Side-chain changes in a nanobody against a Flavobacterium Hpt domain

Target, an Hpt domain-containing protein from Flavobacterium sp.: MAINYNLAKVFALADGDTDFVLKIARIFVEDVPKDLKELEKAIKQKKYEEAFLFAHKIKPSLELFGMLITHDDIILIESWAQLKGKRKEIAATFDSIKIQIGKAIKEIKKDYSIQ

Starting binder, a 126-residue nanobody: EVQLVESGGGLVQPGGSLRLSCAASGRTYDLLAMAWFRQAPGQEREFVAGIIINFGITLYADSVRGRFTNSRDNSKNTLYLQMNSLRAEDTAVYYCAAAGSYVSVKKIGDDKFDYWGQGTLVTVSS

Predicted starting complex, target first:
């Protein structure tokens, strides 16, 4: 009952190798929150180039994990960074991304027994 | 929009070592995978080693596992191939390749790679 992620593309990438799927999932759970914290810092500091690069880095992992709504929201962060927008224009979008990623990670950890 | 330049090829004796470098320039933030392929005369180009950039996962052809080490310096956008215990059958032109999409970990075909370097010749001969 994983409604916040879908590993079909991860399984396809791994050619059905469940050990490799687990390896990818562990890295996602560890690294995406770190990148998200850096993205948050860059947004708060209006460091637009850094915000773009961190959003761009996270984006393909969201697609790979089937997080399509979150993927669409991260694209909005990329656009905001390129247009050098105001923080309040993007605050709700970023908060939604945090919540969605947090829920997905919690489910992945439970479903795959990741510490 | 990505350019790849290989270096480090040369002549080496069996059992010797070489280190290949592949410098990437341009829109390198779009890259999701990099790899080394090789082609010996009269042979099809074959996968040697690869990396899934965002996950830091290295992949190896069975023929080179344990002898070759693939690594990437993110700050320099450079992919390295450390080749140890070289054999005559390792003689080939080695190509660096890069992709803006994820590549399968089991069937790593050259058709998934968008960018290619010019190649660097490695000759293993006594």
């Amino acid at each position: 009952m994983a409604i916040n992620y879908n590993l079909a593309k991860v399984f396809a990438l791994a050619d059905g190798d469940t050990d490799f799927v687990l390896k990818i999932a562990r890295i996602f759970v560890e690294d995406v929150p770190k990148d998200l914290k850096e993205l948050e810092k860059a947004i708060k500091q209006k460091k637009y180039e850094e915000a773009f690069l961190f959003a761009h880095k996270i984006k393909p992992s969201l697609e790979l994990f089937g997080m399509l709504i979150t993927h669409d929201d991260i694209i909005l962060i990329e656009s905001w960074a390129q247009l050098k927008g105001k923080r309040k224009e993007i605050a709700a979008t970023f908060d939604s991304i945090k919540i969605q990623i947090g829920k997905a990670i919690k489910e992945i950890k439970k479903d795959y027994s990741i510490q | 929009e990505v350019q790849l330049v290989e270096s480090g090829g040369g002549l080496v004796q069996p059992g010797g070592s070489l280190r290949l470098s592949c410098a990437a320039s341009g829109r390198t933030y779009d890259l999701l995978a990099m790899a080394w392929f090789r082609q010996a005369p009269g042979q099809e180009r074959e996968f040697v080693a690869g990396i899934i950039i965002n996950f830091g996962i290295t992949l190896y052809a069975d023929s080179v596992r344990g002898r070759f080490t693939n690594s990437r310096d993110n700050s320099k956008n450079t992919l390295y191939l450390q080749m140890n215990s070289l054999r005559a059958e390792d003689t080939a032109v080695y190509y660096c390749a890069a992709a803006g999409s994820y590549v399968s970990v089991k069937k790593i075909g050259d058709d998934k790679f968008d960018y290619w370097g010019q190649g660097t010749l490695v000759t293993v001969s006594s």

The site was mostly helical. The target's Leu13, Phe20, Ile24, Ile27, Leu64 and Phe65 offered a hydrophobic surface to CDR2 and CDR3, with Asp15 on an adjoining loop, while its Phe52, Leu53 and His56 faced CDR1. Numbering runs sequentially along each chain rather than by an antibody scheme, and substituted residues are always the binder's. Every structure and outcome here came from computational prediction, not from an assay.

The first candidate changed Ala33 to Gln in CDR1 and Val103 to Leu in CDR3. Ala33 had no steady contact, and Val103 grazed target Leu13. The pair gave a predicted gain and became the best design so far. Both new residues only brushed Leu13, but binder Ile52 now rested against it, so the benefit may have been indirect.

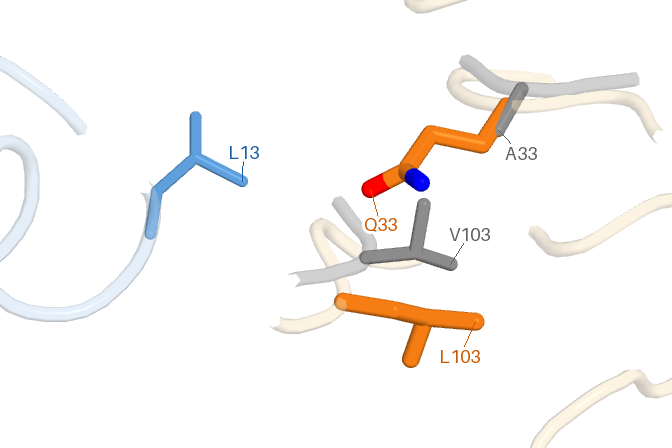
Ala33 to Gln and Val103 to Leu near target Leu13, with old side chains gray, new ones orange and target residues blue. Only one of the repeated predictions is pictured each time, with dashes for its possible hydrogen bonds; the description keeps to bonds found in a majority of the models.

Next came Leu103 back to Val, with Val105 to Leu. Leu103 skimmed target Leu13, whereas Val105 made a backbone-to-backbone hydrogen bond with it and nestled against Leu13, Ala14 and Phe20. This ranked worse. Leu105 lost the bond and kept only a faint touch on Leu13, suggesting that the longer side chain did not fit where a compact valine had.

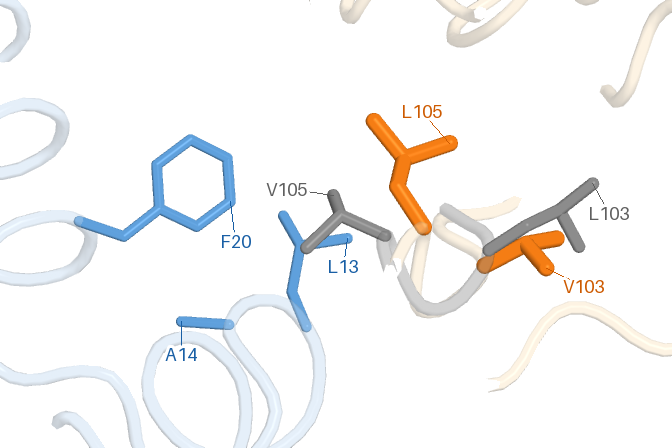
Leu103 to Val and Val105 to Leu beside target Leu13, Ala14 and Phe20.

Gln33 to Tyr was paired with Phe55 to Trp. Gln33 lay at the margin of target Leu13, and Phe55, in CDR2, sat among target Ile24, Ile27, Phe28, Leu64 and Phe65. The predicted loss was large. Tyr33 remained marginal, Trp55 no longer reached Phe28 or Phe65, and binder Ile52 and Leu59 lost their hydrophobic contacts. The bulkier indole may have sat less deeply and displaced the loop.

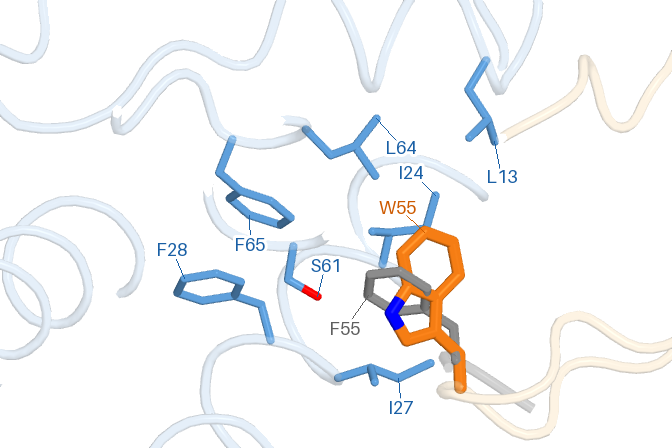
Phe55 to Trp among target residues including Ile24, Ile27, Phe28, Leu64 and Phe65.

Another candidate combined Ala99 to Thr with Leu103 to Val, both in CDR3. Ala99 had no stable target contact, and Leu103 only a glancing one with target Leu13. It ranked better, and both substitutions were carried forward. The contacts were essentially unchanged and did not explain why. Val103 had now appeared in both a gain and a loss, which pointed toward Leu105 as the earlier problem.

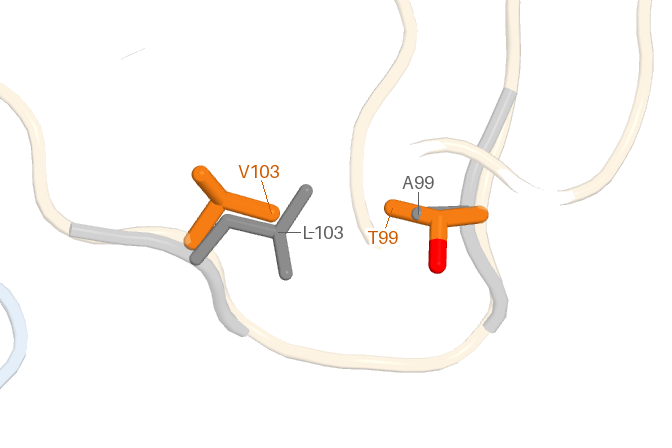
Ala99 to Thr and Leu103 to Val, with no target residue close enough to be drawn.

In CDR2, Phe55 to Met came with Ile57 to Tyr. Phe55 occupied its hydrophobic pocket, and Ile57 lay against target Phe20, Lys23 and Ile27. Together they were expected to hurt badly. Tyr57 added target Ile24, but Met55 gave up Phe28, Leu64 and Phe65 while picking up Ser61. New hydrogen bonds elsewhere did not compensate, perhaps because a flexible methionine filled the pocket less well than a flat ring.

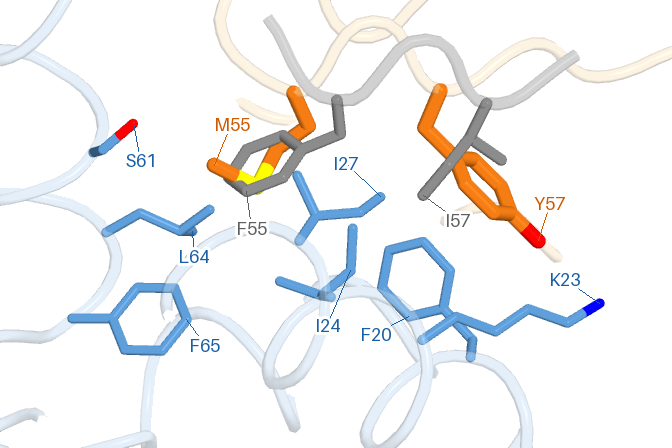
Phe55 to Met and Ile57 to Tyr with target residues including Phe20, Lys23, Ile24, Ile27 and Leu64.

Asn54 to Thr and Ser104 to Asn followed. Asn54 hydrogen-bonded to the backbone of target Lys57, while Ser104 was loosely near target Ala12, Leu13 and Asp15. The ranking stayed about level, and neither was kept. Asn104 formed hydrogen bonds to the Ala12 backbone and to Asp15, but Thr54 lost its bond and binder Phe55 slipped off target Phe28. The effects may have cancelled.

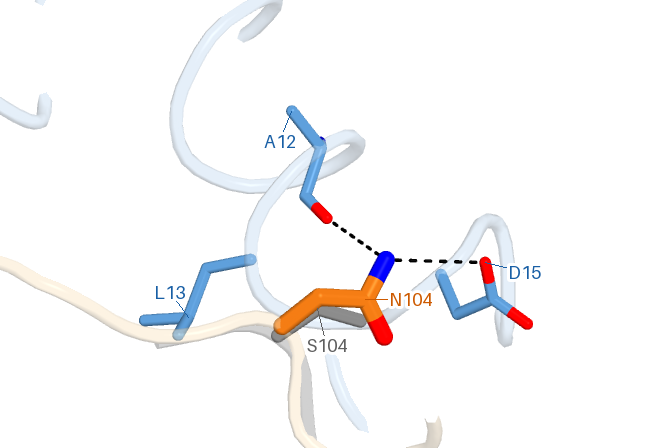
Ser104 to Asn beside target Ala12, Leu13 and Asp15.

Within CDR3, Tyr102 to Val was tried with Ser104 to Met. The tyrosine covered target Leu13, Pro60 and Leu64, and the serine had only its light contacts around Asp15. This candidate ranked far worse, and the complex could not be modelled reliably. Valine was plausibly too small to replace the ring, though methionine at a polar edge could have contributed.

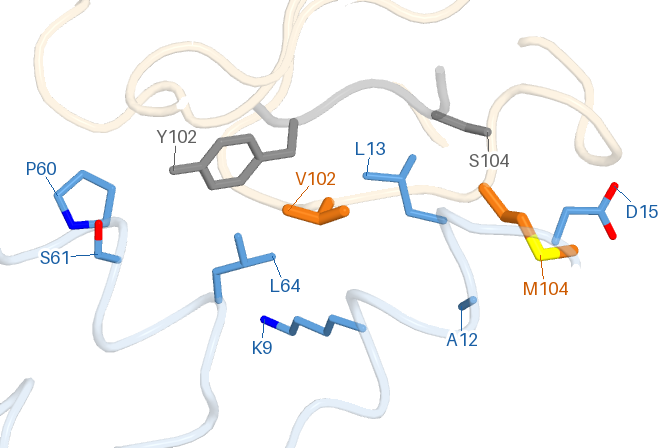
Tyr102 to Val and Ser104 to Met with target residues including Leu13, Asp15, Pro60 and Leu64.

A broader candidate made Phe55 to Leu, Ile57 to Val, Leu59 to Met and Tyr102 to Phe. Phe55 and Tyr102 held their hydrophobic patches, while Ile57 and Leu59 shared target Phe20. The result was a predicted loss. Phe102 preserved the tyrosine's contacts, but Leu55 retained only target Ile24 and Ile27, Val57 only Phe20, and Met59 nothing steady. Thinner coverage by CDR2 was the likely cause.

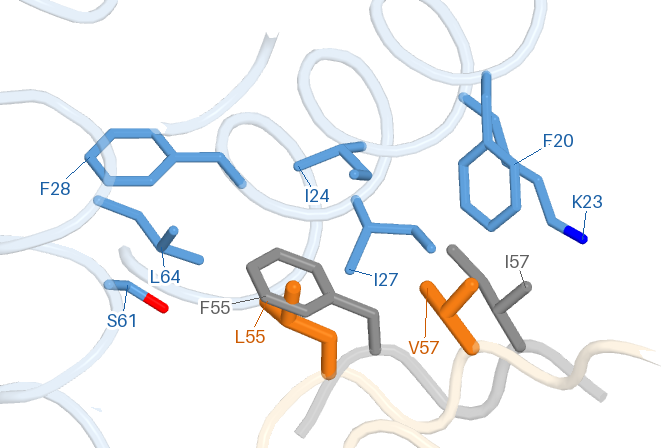
Phe55 to Leu and Ile57 to Val facing target residues including Phe20, Ile24, Ile27 and Phe28.

Leu59 to Gln and Tyr102 to Trp altered the residues resting on target Phe20 and on target Leu13, Pro60 and Leu64, respectively. No real change was predicted, so the best design so far stood. Gln59 left Phe20, while Trp102 kept the ring's contacts and added a hydrogen bond to target Glu63. Position 102 apparently had room for a larger aromatic, whose extra bond may have offset the lost contact.

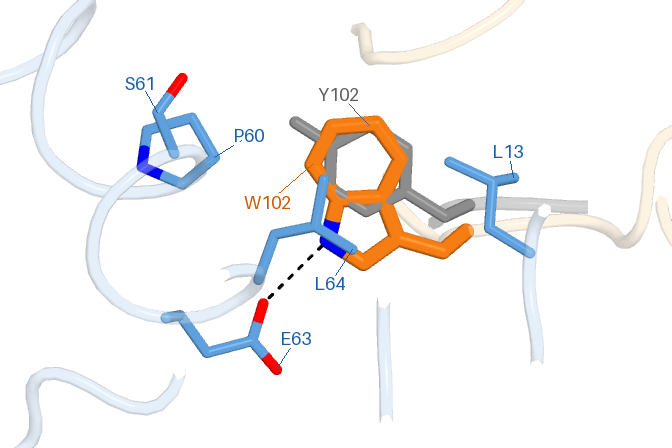
Tyr102 to Trp with target Leu13, Pro60, Ser61, Glu63 and Leu64.

Substitutions then spanned all three loops: Tyr29 to Trp, Leu32 to Phe, Ile52 to Val and Ser104 to Ala. Tyr29 lay along target Phe52, Leu53 and His56, with a backbone hydrogen bond to the histidine. Leu32 met target Pro60, Ile52 met target Leu13 and Phe20, and Ser104 was peripheral. A steep predicted loss followed, with no trustworthy binding arrangement. Two larger rings may have crowded CDR1, but no single substitution could be blamed.

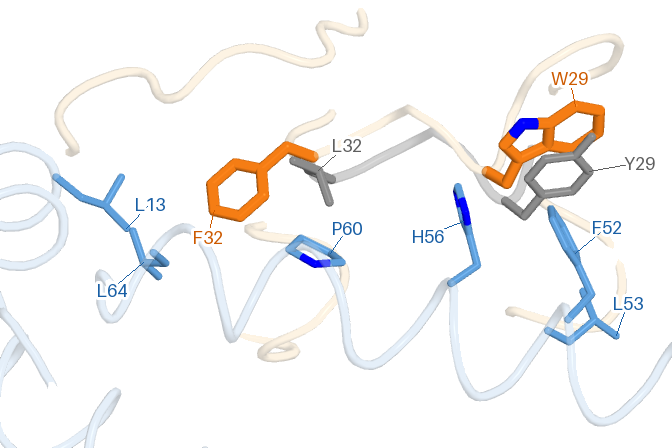
Tyr29 to Trp and Leu32 to Phe near target residues including Phe52, Leu53, His56 and Pro60.

The next set was Tyr29 to Arg, Leu32 to Ile, Ile57 to Val and Ser104 to Asp. The old residues faced, in order, the target's His56 helix, Pro60, the Phe20 helix and the Asp15 loop. It ranked worse. Ile32 kept Pro60, Val57 traded Ile27 for Ile24, and Asp104 met Ala12, but Arg29 only skimmed the tyrosine's partners and binder Val105 lost target Phe20. Removing the broad ring at 29 probably mattered.

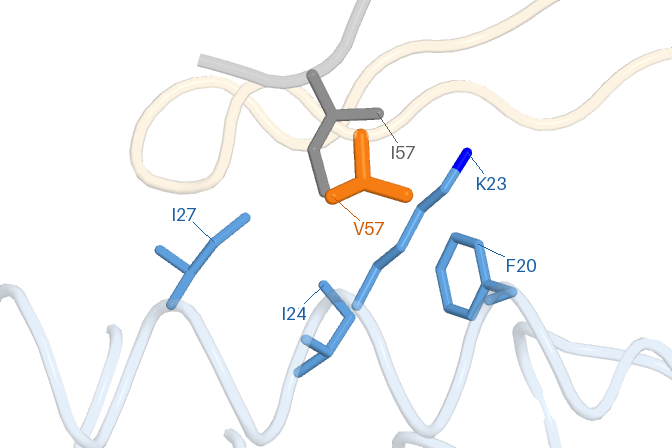
Ile57 to Val against target Phe20, Lys23, Ile24 and Ile27.

Asp30 to Gly, Phe55 to Gln, Tyr102 to Val and Val105 to Phe were made together. Asp30 hydrogen-bonded to target His56, and the others made up much of the hydrophobic contact around target Ile24, Leu64 and Leu13. These were expected to hurt severely, and no dependable complex emerged. Losing both central rings while enlarging position 105 probably left little complementary surface.

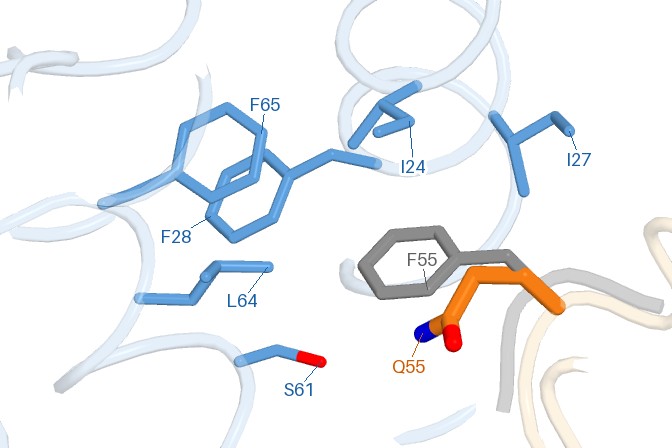
Phe55 to Gln, laid onto the earlier design's pose, with target residues including Ile24, Ile27, Phe28 and Leu64.

Then came Asp30 to Val, Tyr102 to Phe, Ser104 to Asn and Gly109 to Asp. Asp30 had its bond to target His56, Tyr102 spanned target Leu13, Pro60 and Leu64, Ser104 hovered by target Asp15, and Gly109 had no steady partner. The combination was expected to help and became the best design so far. Phe102 kept the ring's contacts, and Asn104 again bonded to Asp15 and the Ala12 backbone, this time with binder Asn54 intact. Val30 gave up the His56 bond, binder Phe55 lost target Phe65, and Asp109 made no lasting contact. The asparagine's bonds were a plausible source of the gain, though no variant isolated them.

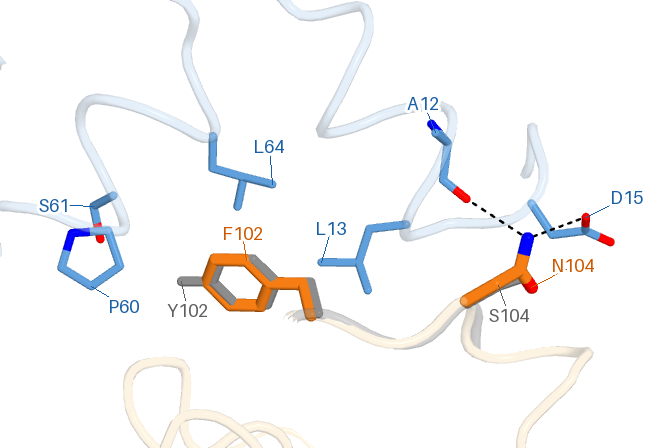
Tyr102 to Phe and Ser104 to Asn with target residues including Ala12, Leu13, Asp15, Pro60 and Leu64.

On that background, Leu59 to Asp was joined by Val103 to Ile. Leu59 leaned on target Phe20, and Val103 grazed target Leu13. The candidate ranked worse. Ile103 stayed peripheral, Asp59 lost Phe20, and binder Val105 no longer nestled against Leu13. Since the candidate with Gln59 had lost Phe20 without a net penalty, the charge or the shift at Val105 may have mattered more.

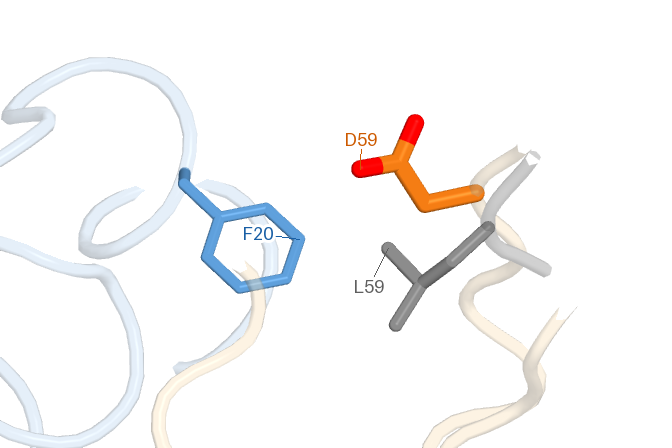
Leu59 to Asp near target Phe20.

Tyr29 to Asp was combined with Asn104 to Asp. The tyrosine lay across target Phe52, Leu53 and His56, and the asparagine bonded to target Ala12 and Asp15. This brought a large predicted loss. Asp29 hydrogen-bonded to His56 but abandoned Phe52 and Leu53, while Asp104 lost its bonds and put a negative charge beside Asp15. Lost hydrophobic contact and charge repulsion likely outweighed a new salt bridge between binder Lys106 and target Asp17.

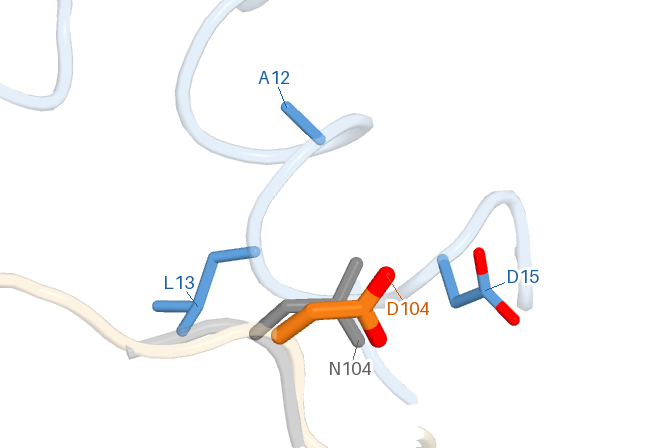
Asn104 to Asp beside target Ala12, Leu13 and Asp15.

The best design overall carried Asp30 to Val, Ala33 to Gln, Ala99 to Thr, Tyr102 to Phe, Ser104 to Asn and Gly109 to Asp. It ranked far better than the start, with a confidently predicted interface.

Final binder: EVQLVESGGGLVQPGGSLRLSCAASGRTYVLLQMAWFRQAPGQEREFVAGIIINFGITLYADSVRGRFTNSRDNSKNTLYLQMNSLRAEDTAVYYCAATGSFVNVKKIDDDKFDYWGQGTLVTVSS

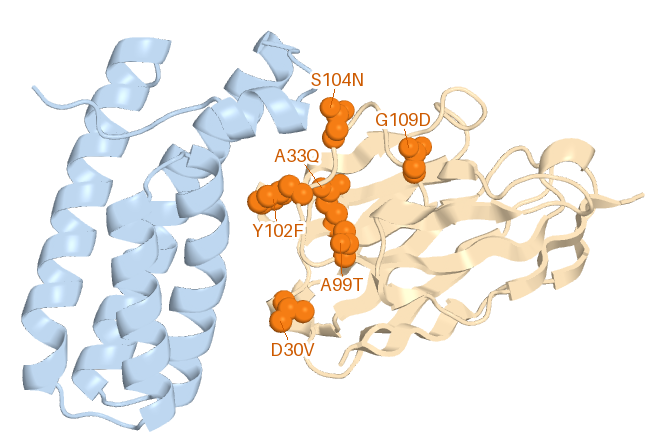
The final complex, with the target pale blue, the binder pale orange and side chains that differ from the start as orange spheres.

For this target, the predictions favored three aromatic anchors on the binder: Tyr29 against target Phe52, Leu53 and His56, Phe55 among target Ile24, Ile27, Phe28 and Leu64, and a ring at 102 over target Leu13, Pro60 and Leu64. Position 102 appeared to accept Tyr, Phe or Trp, whereas every candidate replacing Tyr29 or Phe55 fared worse, always alongside other substitutions. Around the anchors, the favored binder residues were aliphatic Leu32, Ile52, Ile57 and Leu59, a compact Val105 pairing with the target's backbone, and neutral hydrogen-bonding asparagines at 54 and 104. The predictions argued against removing the rings, adding bulk at 55 or 105, and placing an acid at 59 or next to target Asp15.